# Antibody mutations against a cysteine-rich CPCC domain-containing protein

Target, a bacterial cysteine-rich CPCC domain-containing protein: MMQEKESRLPCPCCESLTIGVRDDYEICPVCGWEDDPVQSDDPTFAGGANQSSLNEARKHWQTTRTKVH

Starting Fv, numbered sequentially along its heavy (H:) and light (L:) chains: VH: QVQLQESGPGLVKPSETLSLTCSVSGGSIIGQFWTWIRQPPGKGLEWVGYISPLLNTRYNPSLKSRITISVAPSKNHFSLELTSMTAADTAVYYCARGNPNLYSLLDYWGQGTLVTVSS VL: DIVMTQSPVSLPVTPGEPASISCNSSQSFLQSNRNTYLDWYLQKPGQSPKLMIYLVSNRAFGVPDRFSGSGSGTDFTLKISRVEAEDVGVYYCMQGLRIPYTFGPGTRVDIK

This is the structural model for those sequences.
Amino acid sequence: MMQEKESRLPCPCCESLTIGVRDDYEICPVCGWEDDPVQSDDPTFAGGANQSSLNEARKHWQTTRTKVH
Amino acid sequence: QVQLQESGPGLVKPSETLSLTCSVSGGSIIGQFWTWIRQPPGKGLEWVGYISPLLNTRYNPSLKSRITISVAPSKNHFSLELTSMTAADTAVYYCARGNPNLYSLLDYWGQGTLVTVSS
Amino acid sequence: DIVMTQSPVSLPVTPGEPASISCNSSQSFLQSNRNTYLDWYLQKPGQSPKLMIYLVSNRAFGVPDRFSGSGSGTDFTLKISRVEAEDVGVYYCMQGLRIPYTFGPGTRVDIK
Repeated sequence: MMQEKESRLPCPCCESLTIGVRDDYEICPVCGWEDDPVQSDDPTFAGGANQSSLNEARKHWQTTRTKVH
Repeated sequence: QVQLQESGPGLVKPSETLSLTCSVSGGSIIGQFWTWIRQPPGKGLEWVGYISPLLNTRYNPSLKSRITISVAPSKNHFSLELTSMTAADTAVYYCARGNPNLYSLLDYWGQGTLVTVSS
Repeated sequence: DIVMTQSPVSLPVTPGEPASISCNSSQSFLQSNRNTYLDWYLQKPGQSPKLMIYLVSNRAFGVPDRFSGSGSGTDFTLKISRVEAEDVGVYYCMQGLRIPYTFGPGTRVDIK
């Protein structure tokens, strides 16, 4: 069972309330973004824990949501 | 509801590349995690890797340089390529779906396909 | 890598009796303040694995309520309150906390 939603943080990419502790490399179970503090601090940085940058991932997520809906 | 079916060759020569395709019916390929799992005959399960809704891939480090997982949305398929096959890669290969609502990577599984590496 | 272990390796059971399977991880799921990504699968003879329990204790759709999961930290348990013939097969736990995701070695449940 998930913890209470008030105690969960939003995923940097998809904003789902899935992250337990910020900056601990947790992979969001909704979109797959890994919470890398370097990429969160610099949304243009690619090649951290995630191959794409946070900016690129956010753009792709919007496209994915549009197609799925 | 969702059904997955693996297809590809059952016999691969050493050093050649395995190519498997998983056909998905009863649901869309978009927006889900798609995973490959393998099971050597008589042994346990080994996670091979996945492709995420963001099309990011994560691979088992023991196989990382040899794996490519991809999706073909127009065909509602996803695929595994595994290069430089050896006898140690002989296994039943399963494709599986990850369900974000269950926070699980493996809620629907294909039937599995045996791949034998034989000289 | 997180190593998952299971006990017993083989569990012969009498129909109608309870069964309990243990799963142990080399790293704690506590202290991460994360969801506890611990799942259980059943692989019946000649079939592919089927998701039984997710997030430690949630039954997947269609899984009978005689199956229950529990645990925390490094120690997790799958219980079957009254074993039926259809419950035979190999049970695997799996961790989804850190890549590579890993399975336990399996516990074979058979009817005596």

All structures and binding effects here were predicted by computation, not measured.

## H:p.Ser52Ala and H:p.Thr57Glu

In CDR-H2, H:Ser52 grazed target Cys31 and Gly32, and H:Thr57 grazed target Gln51. The variant was predicted to bind worse than the starting design, the first baseline. Alanine kept the light contact, while glutamate found no steady partner. H:Arg58 and L:Asn33 lost hydrogen bonds to the target backbone, perhaps outweighing those gained by H:Leu54 and H:Asn56.

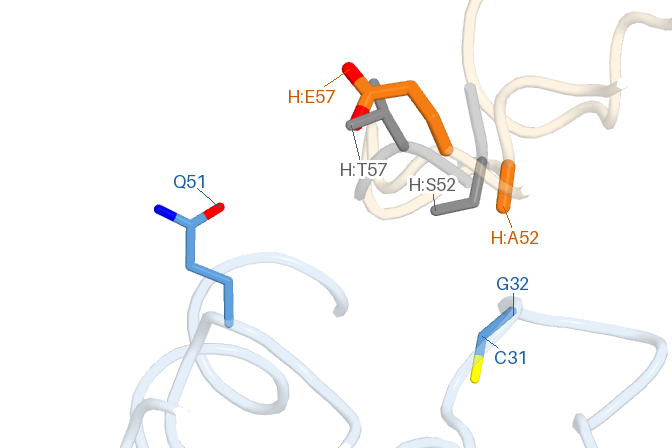
H:p.Ser52Ala and H:p.Thr57Glu (old side chains gray, new orange) with target Cys31, Gly32 and Gln51 (blue). The close-ups each come from a single predicted structure, whose polar contacts are dashed; the text counts only contacts that most of the models share.

## H:p.Phe33Leu and H:p.Arg58Gln

H:Phe33 in CDR-H1 lay against target Pro29 through Gly32. H:Arg58 formed a salt bridge with target Glu34 and a hydrogen bond to the Ala49 backbone. Replacing both was predicted to be very harmful. No reliable binding arrangement emerged; losing the broad ring, the positive charge or both may have been responsible.

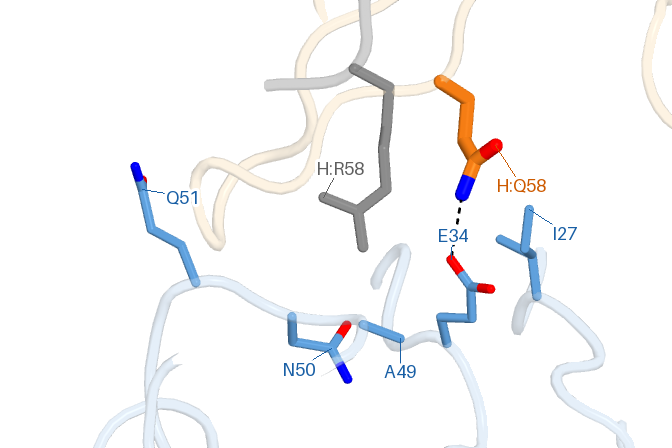
H:p.Arg58Gln with target Ile27, Glu34, Ala49, Asn50 and Gln51.

## H:p.Thr57Ser

H:Thr57 only brushed target Gln51. Removing its methyl group was predicted to be harmless, and the baseline stayed. Serine made no lasting contact, suggesting that the methyl had contributed little.

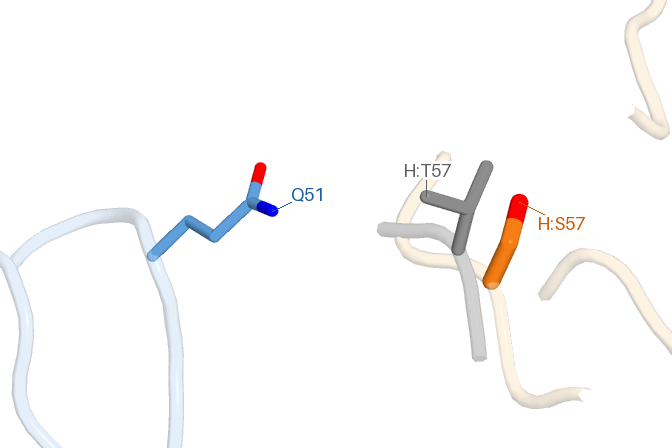
H:p.Thr57Ser with target Gln51.

## H:p.Pro100Gly

H:Pro100 in CDR-H3 rested on target Val30. The glycine variant was predicted to bind worse. It scarcely reached target Pro29 and Val30, and H:Arg58 and L:Asn33 again lost bonds to the target backbone. Glycine may have loosened the loop while removing nonpolar surface.

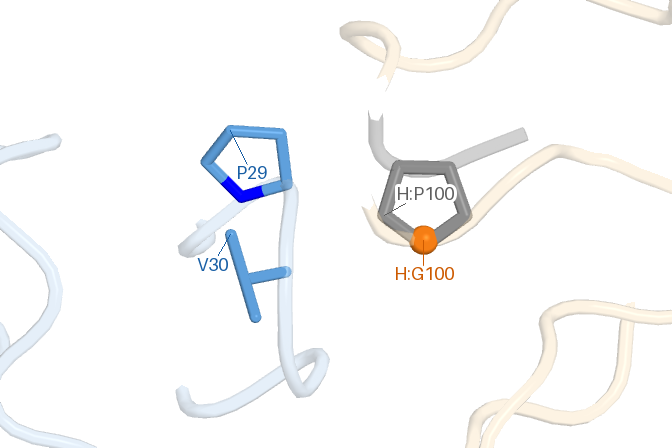
H:p.Pro100Gly with target Pro29 and Val30.

## H:p.Asn56His and L:p.Asn33Ser

H:Asn56 skimmed target Asn50, Gln51 and Ser52, while L:Asn33 in CDR-L1 hydrogen-bonded to target Arg8 and Gly20. This variant was predicted to bind better and became the baseline. Histidine packed against target Trp33, Asn50 and Gln51 and hydrogen-bonded to Ser52. The new serine touched target Val21 and hydrogen-bonded to Asp24. Fuller contact at H:56 plausibly helped, although neither mutation was tested alone.

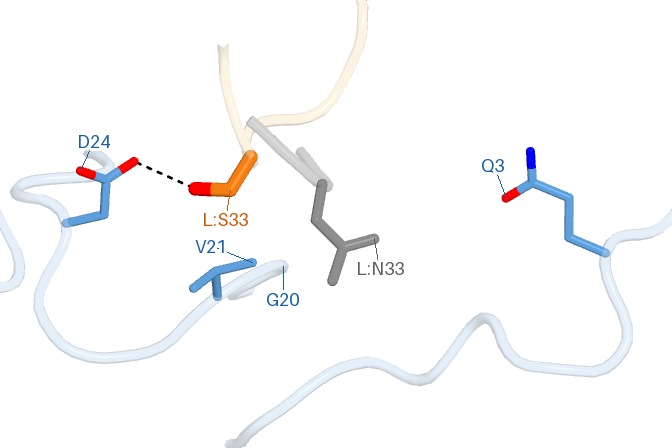
L:p.Asn33Ser with target Gln3, Gly20, Val21 and Asp24.

## H:p.Leu54Met and L:p.Arg34Tyr

H:Leu54 nestled among target Cys13, Cys31, Trp33, Ala57, His60 and Trp61. L:Arg34 hydrogen-bonded to the backbone of target Asp24 and Tyr25 and lay against Glu26. Predicted binding was far worse. Methionine lost the Trp33 contact, and tyrosine engaged target Lys5, Arg8 and Gly20 instead of the acidic patch. Either a poorer hydrophobic fit or the missing charge could have been costly.

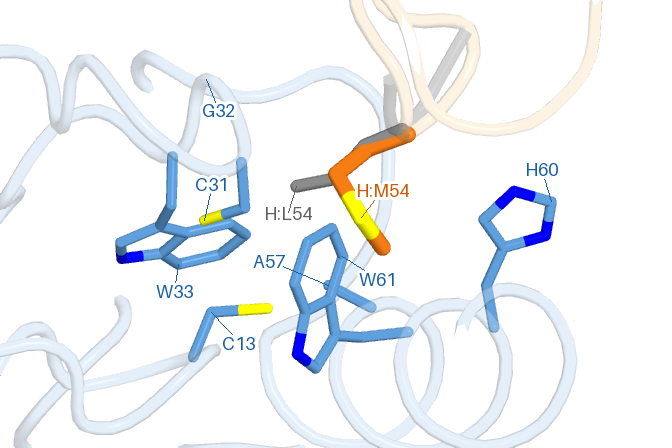
H:p.Leu54Met with target Cys13, Cys31, Gly32, Trp33, Ala57, His60 and Trp61.

## H:p.Tyr103Leu

In the baseline, H:Tyr103 of CDR-H3 had no steady partner. Leucine was predicted to be harmless but was not adopted. It packed on target Pro29, a nonpolar match apparently too modest to matter alone.

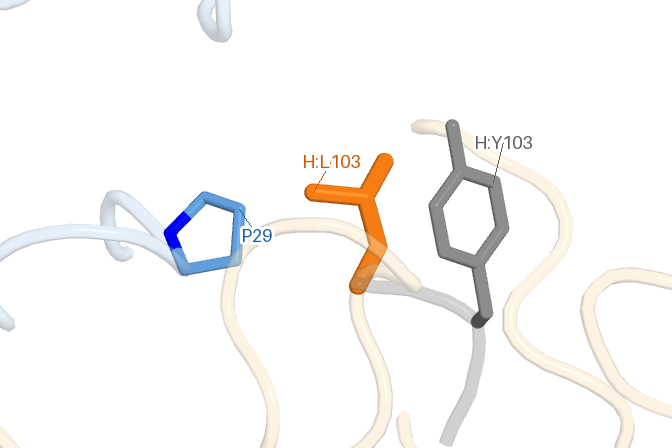
H:p.Tyr103Leu with target Pro29.

## H:p.Pro100Arg

H:Pro100 no longer touched the target consistently. With arginine, the variant was predicted to bind about as well, leaving the baseline unchanged. Arginine lay against target Val30, and H:Tyr103 regained target Pro29. Unlike glycine, arginine had an aliphatic stem, which may have stood in for proline's ring.

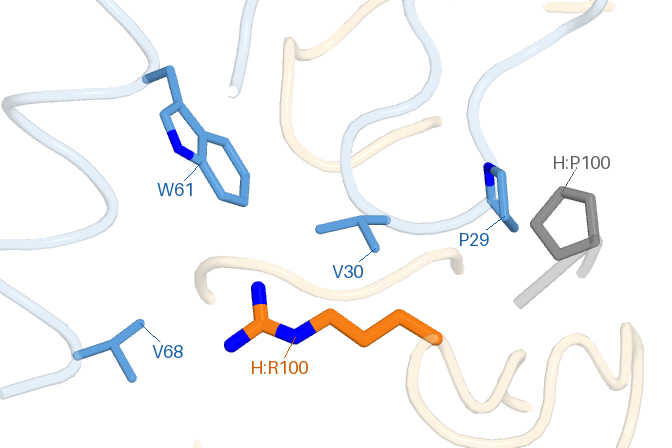
H:p.Pro100Arg with target Pro29, Val30, Trp61 and Val68, the old binder overlaid on the new pose.

## H:p.Gly31Asp and H:p.Pro53Lys

H:Gly31 in CDR-H1 grazed target Thr64. H:Pro53 in CDR-H2 packed against target Cys31 and Trp61, its backbone hydrogen-bonding to His60. The pair was predicted to be very harmful. The antibody bound in a different arrangement, with lysine forming a salt bridge to target Asp42 and aspartate lacking a steady partner. Charge beside the largely nonpolar original site may have disfavored it.

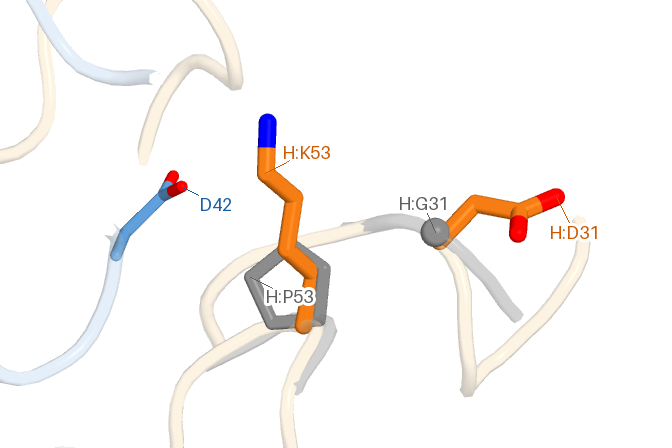
H:p.Pro53Lys and H:p.Gly31Asp with target Asp42, the old binder overlaid on the new pose.

## H:p.Pro53Tyr and L:p.Ser33Arg

H:Pro53 contacted target Cys31, His60 and Trp61, and L:Ser33 contacted target Val21 and Asp24. With both enlarged, the variant was predicted to bind far worse. The complex could not be modelled with confidence, so contacts offered no explanation.

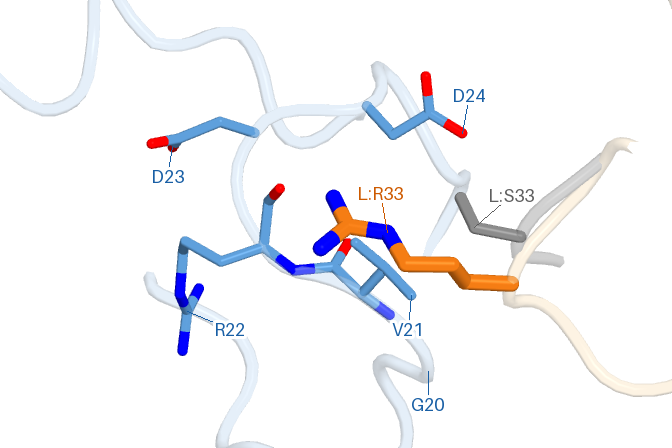
L:p.Ser33Arg with target Gly20 through Asp24, the variant overlaid on the earlier design's pose.

## H:p.Ser52Asn and H:p.Pro53Glu

H:Ser52 lightly touched target Cys31 and Gly32, beside H:Pro53 on target Cys31 and Trp61. These mutations were predicted to be very harmful and yielded no dependable pose. As with lysine, a charge at H:53 may have suited this surface poorly, though asparagine could also have interfered.

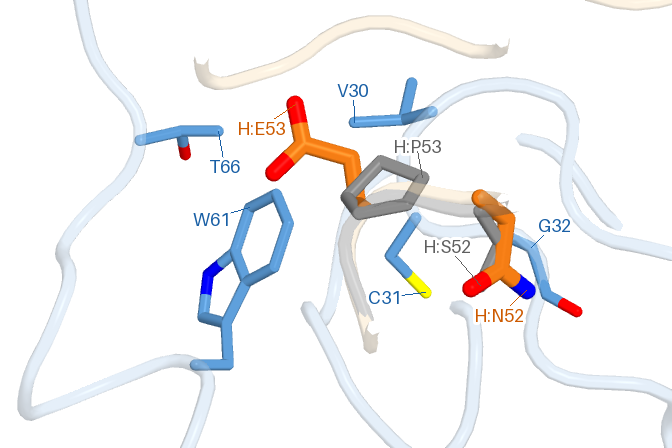
H:p.Pro53Glu and H:p.Ser52Asn with target Val30, Cys31, Gly32, Trp61 and Thr66.

## H:p.His56Glu and H:p.Tyr103Leu

H:His56 contacted target Trp33 and Asn50 through Ser52, while H:Tyr103 had no steady partner. Together the mutations were predicted to be helpful, and both entered the baseline. Glutamate packed on target Asn50 and Gln51 and hydrogen-bonded to the Gln51 and Ser52 backbone, although H:Thr57 lost its bonds to Gln51. Leucine again met target Pro29. Since leucine alone had been neutral, the gain probably depended on glutamate, whose carboxylate suits backbone NH groups.

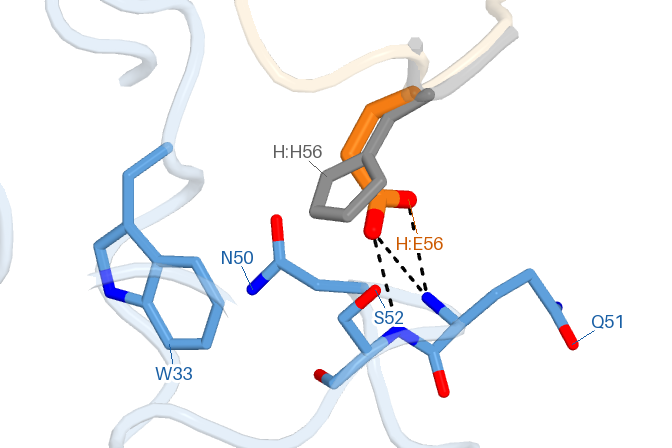
H:p.His56Glu with target Trp33, Asn50, Gln51 and Ser52.

## H:p.Leu105Ala

H:Leu105 in CDR-H3 made no consistent target contact. The alanine variant was predicted to bind better and became the baseline. Alanine also stayed clear of the target, but H:Ser104 now packed on target Pro29 and hydrogen-bonded to its backbone, and L:Asn35 packed on target Arg8. The smaller side chain may have let the loop settle closer.

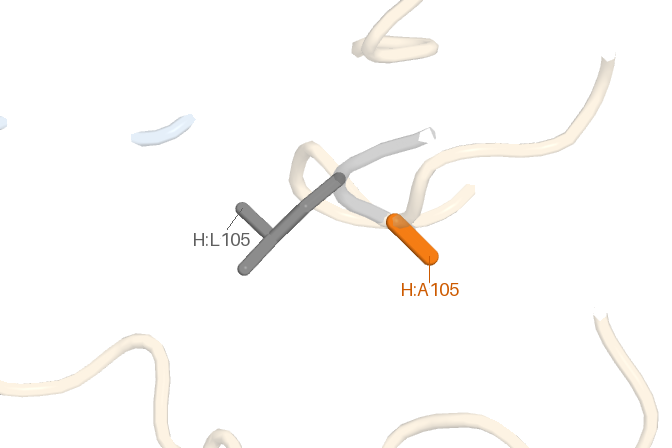
H:p.Leu105Ala, with no target residue close enough to draw.

## H:p.Tyr50Phe and H:p.Pro53Tyr

In CDR-H2, H:Tyr50 brushed target Ile27, and H:Pro53 contacted target Cys31 and His60. The pair was predicted to be harmless and was not kept. Phenylalanine had no steady partner. The new tyrosine retained proline's partners, packed on target Trp61 and Thr64, and hydrogen-bonded to Thr64 and the Arg65 backbone. H:Leu54 lost target Trp61, perhaps offsetting these gains. Tolerance of tyrosine here cast suspicion on L:p.Ser33Arg in the earlier pairing, although the baselines differed.

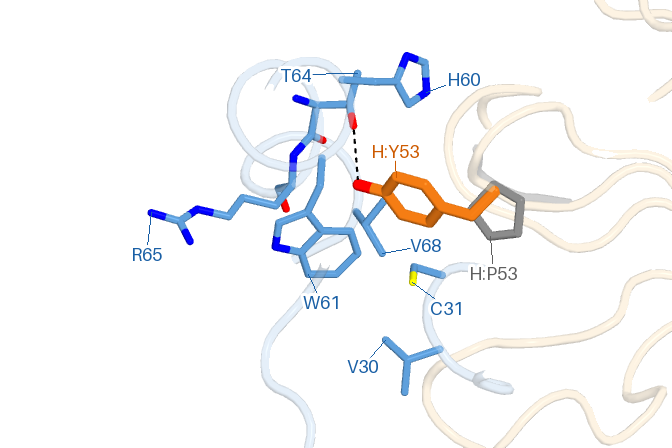
H:p.Pro53Tyr with target Val30, Cys31, His60, Trp61, Thr64, Arg65 and Val68.

## L:p.Ser32Asn and L:p.Ser33Gly

In CDR-L1, L:Ser32 skimmed target Val21 and Asp24, and L:Ser33 skimmed target Gly20 and Glu26. Predicted binding was essentially unchanged, so the baseline stood. Asparagine packed on target Val21, and the glycine backbone hydrogen-bonded to target Arg8. This edge seemed to accept various small residues.

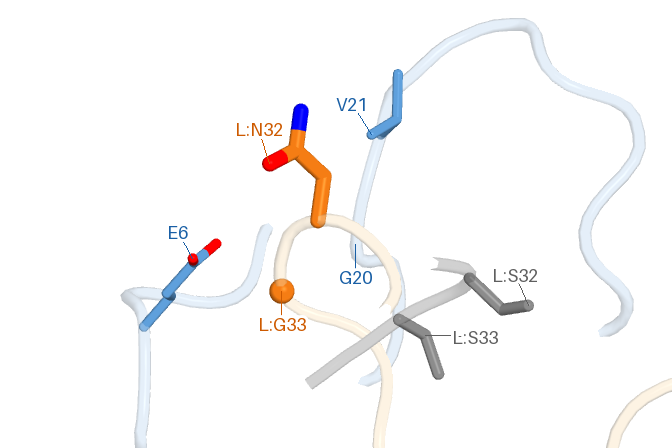
L:p.Ser33Gly and L:p.Ser32Asn with target Glu6, Gly20 and Val21, the old binder overlaid on the new pose.

## The resulting design

The best design carried H:p.Asn56Glu, H:p.Tyr103Leu, H:p.Leu105Ala and L:p.Asn33Ser. It was predicted to bind far better than the start, with a confidently modelled interface.

Final sequence: VH: QVQLQESGPGLVKPSETLSLTCSVSGGSIIGQFWTWIRQPPGKGLEWVGYISPLLETRYNPSLKSRITISVAPSKNHFSLELTSMTAADTAVYYCARGNPNLLSALDYWGQGTLVTVSS VL: DIVMTQSPVSLPVTPGEPASISCNSSQSFLQSSRNTYLDWYLQKPGQSPKLMIYLVSNRAFGVPDRFSGSGSGTDFTLKISRVEAEDVGVYYCMQGLRIPYTFGPGTRVDIK

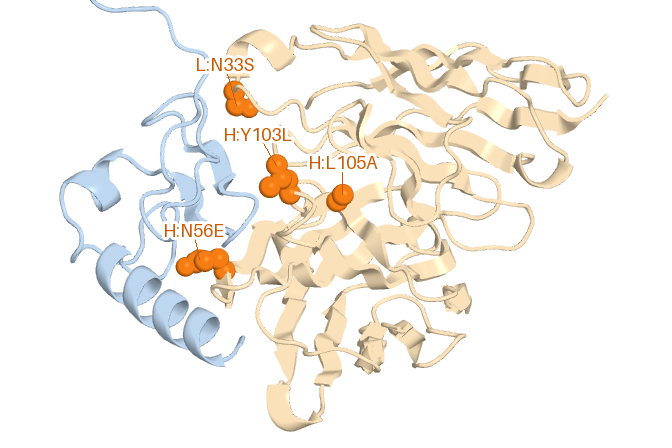
The final complex, with the target pale blue, the binder pale orange and side chains differing from the start as orange spheres.

## What the target wanted

The predictions favored a hydrophobic center, with aromatic H:Phe33 across target Pro29 through Gly32 and branched H:Leu54 among target Cys13, Cys31, Trp33 and the helix bearing Trp61. Beside it, they favored positively charged H:Arg58 at target Glu34 and a hydrogen-bond acceptor, H:Glu56, at the target Gln51 and Ser52 backbone. In CDR-H3, they favored some aliphatic surface at H:100 and a small residue at H:105, with H:Leu103 and H:Ser104 meeting target Pro29. L:Arg34 and L:Asn35 ended up against target Arg8, with small residues tolerated at L:33.

The predictions disfavored glycine at H:100. They also argued against charge at H:53, arginine at L:33, the H:Ala52 and H:Glu57 combination, and replacing H:Phe33, H:Leu54, H:Arg58 or L:Arg34, although all of these warnings rested on paired mutations.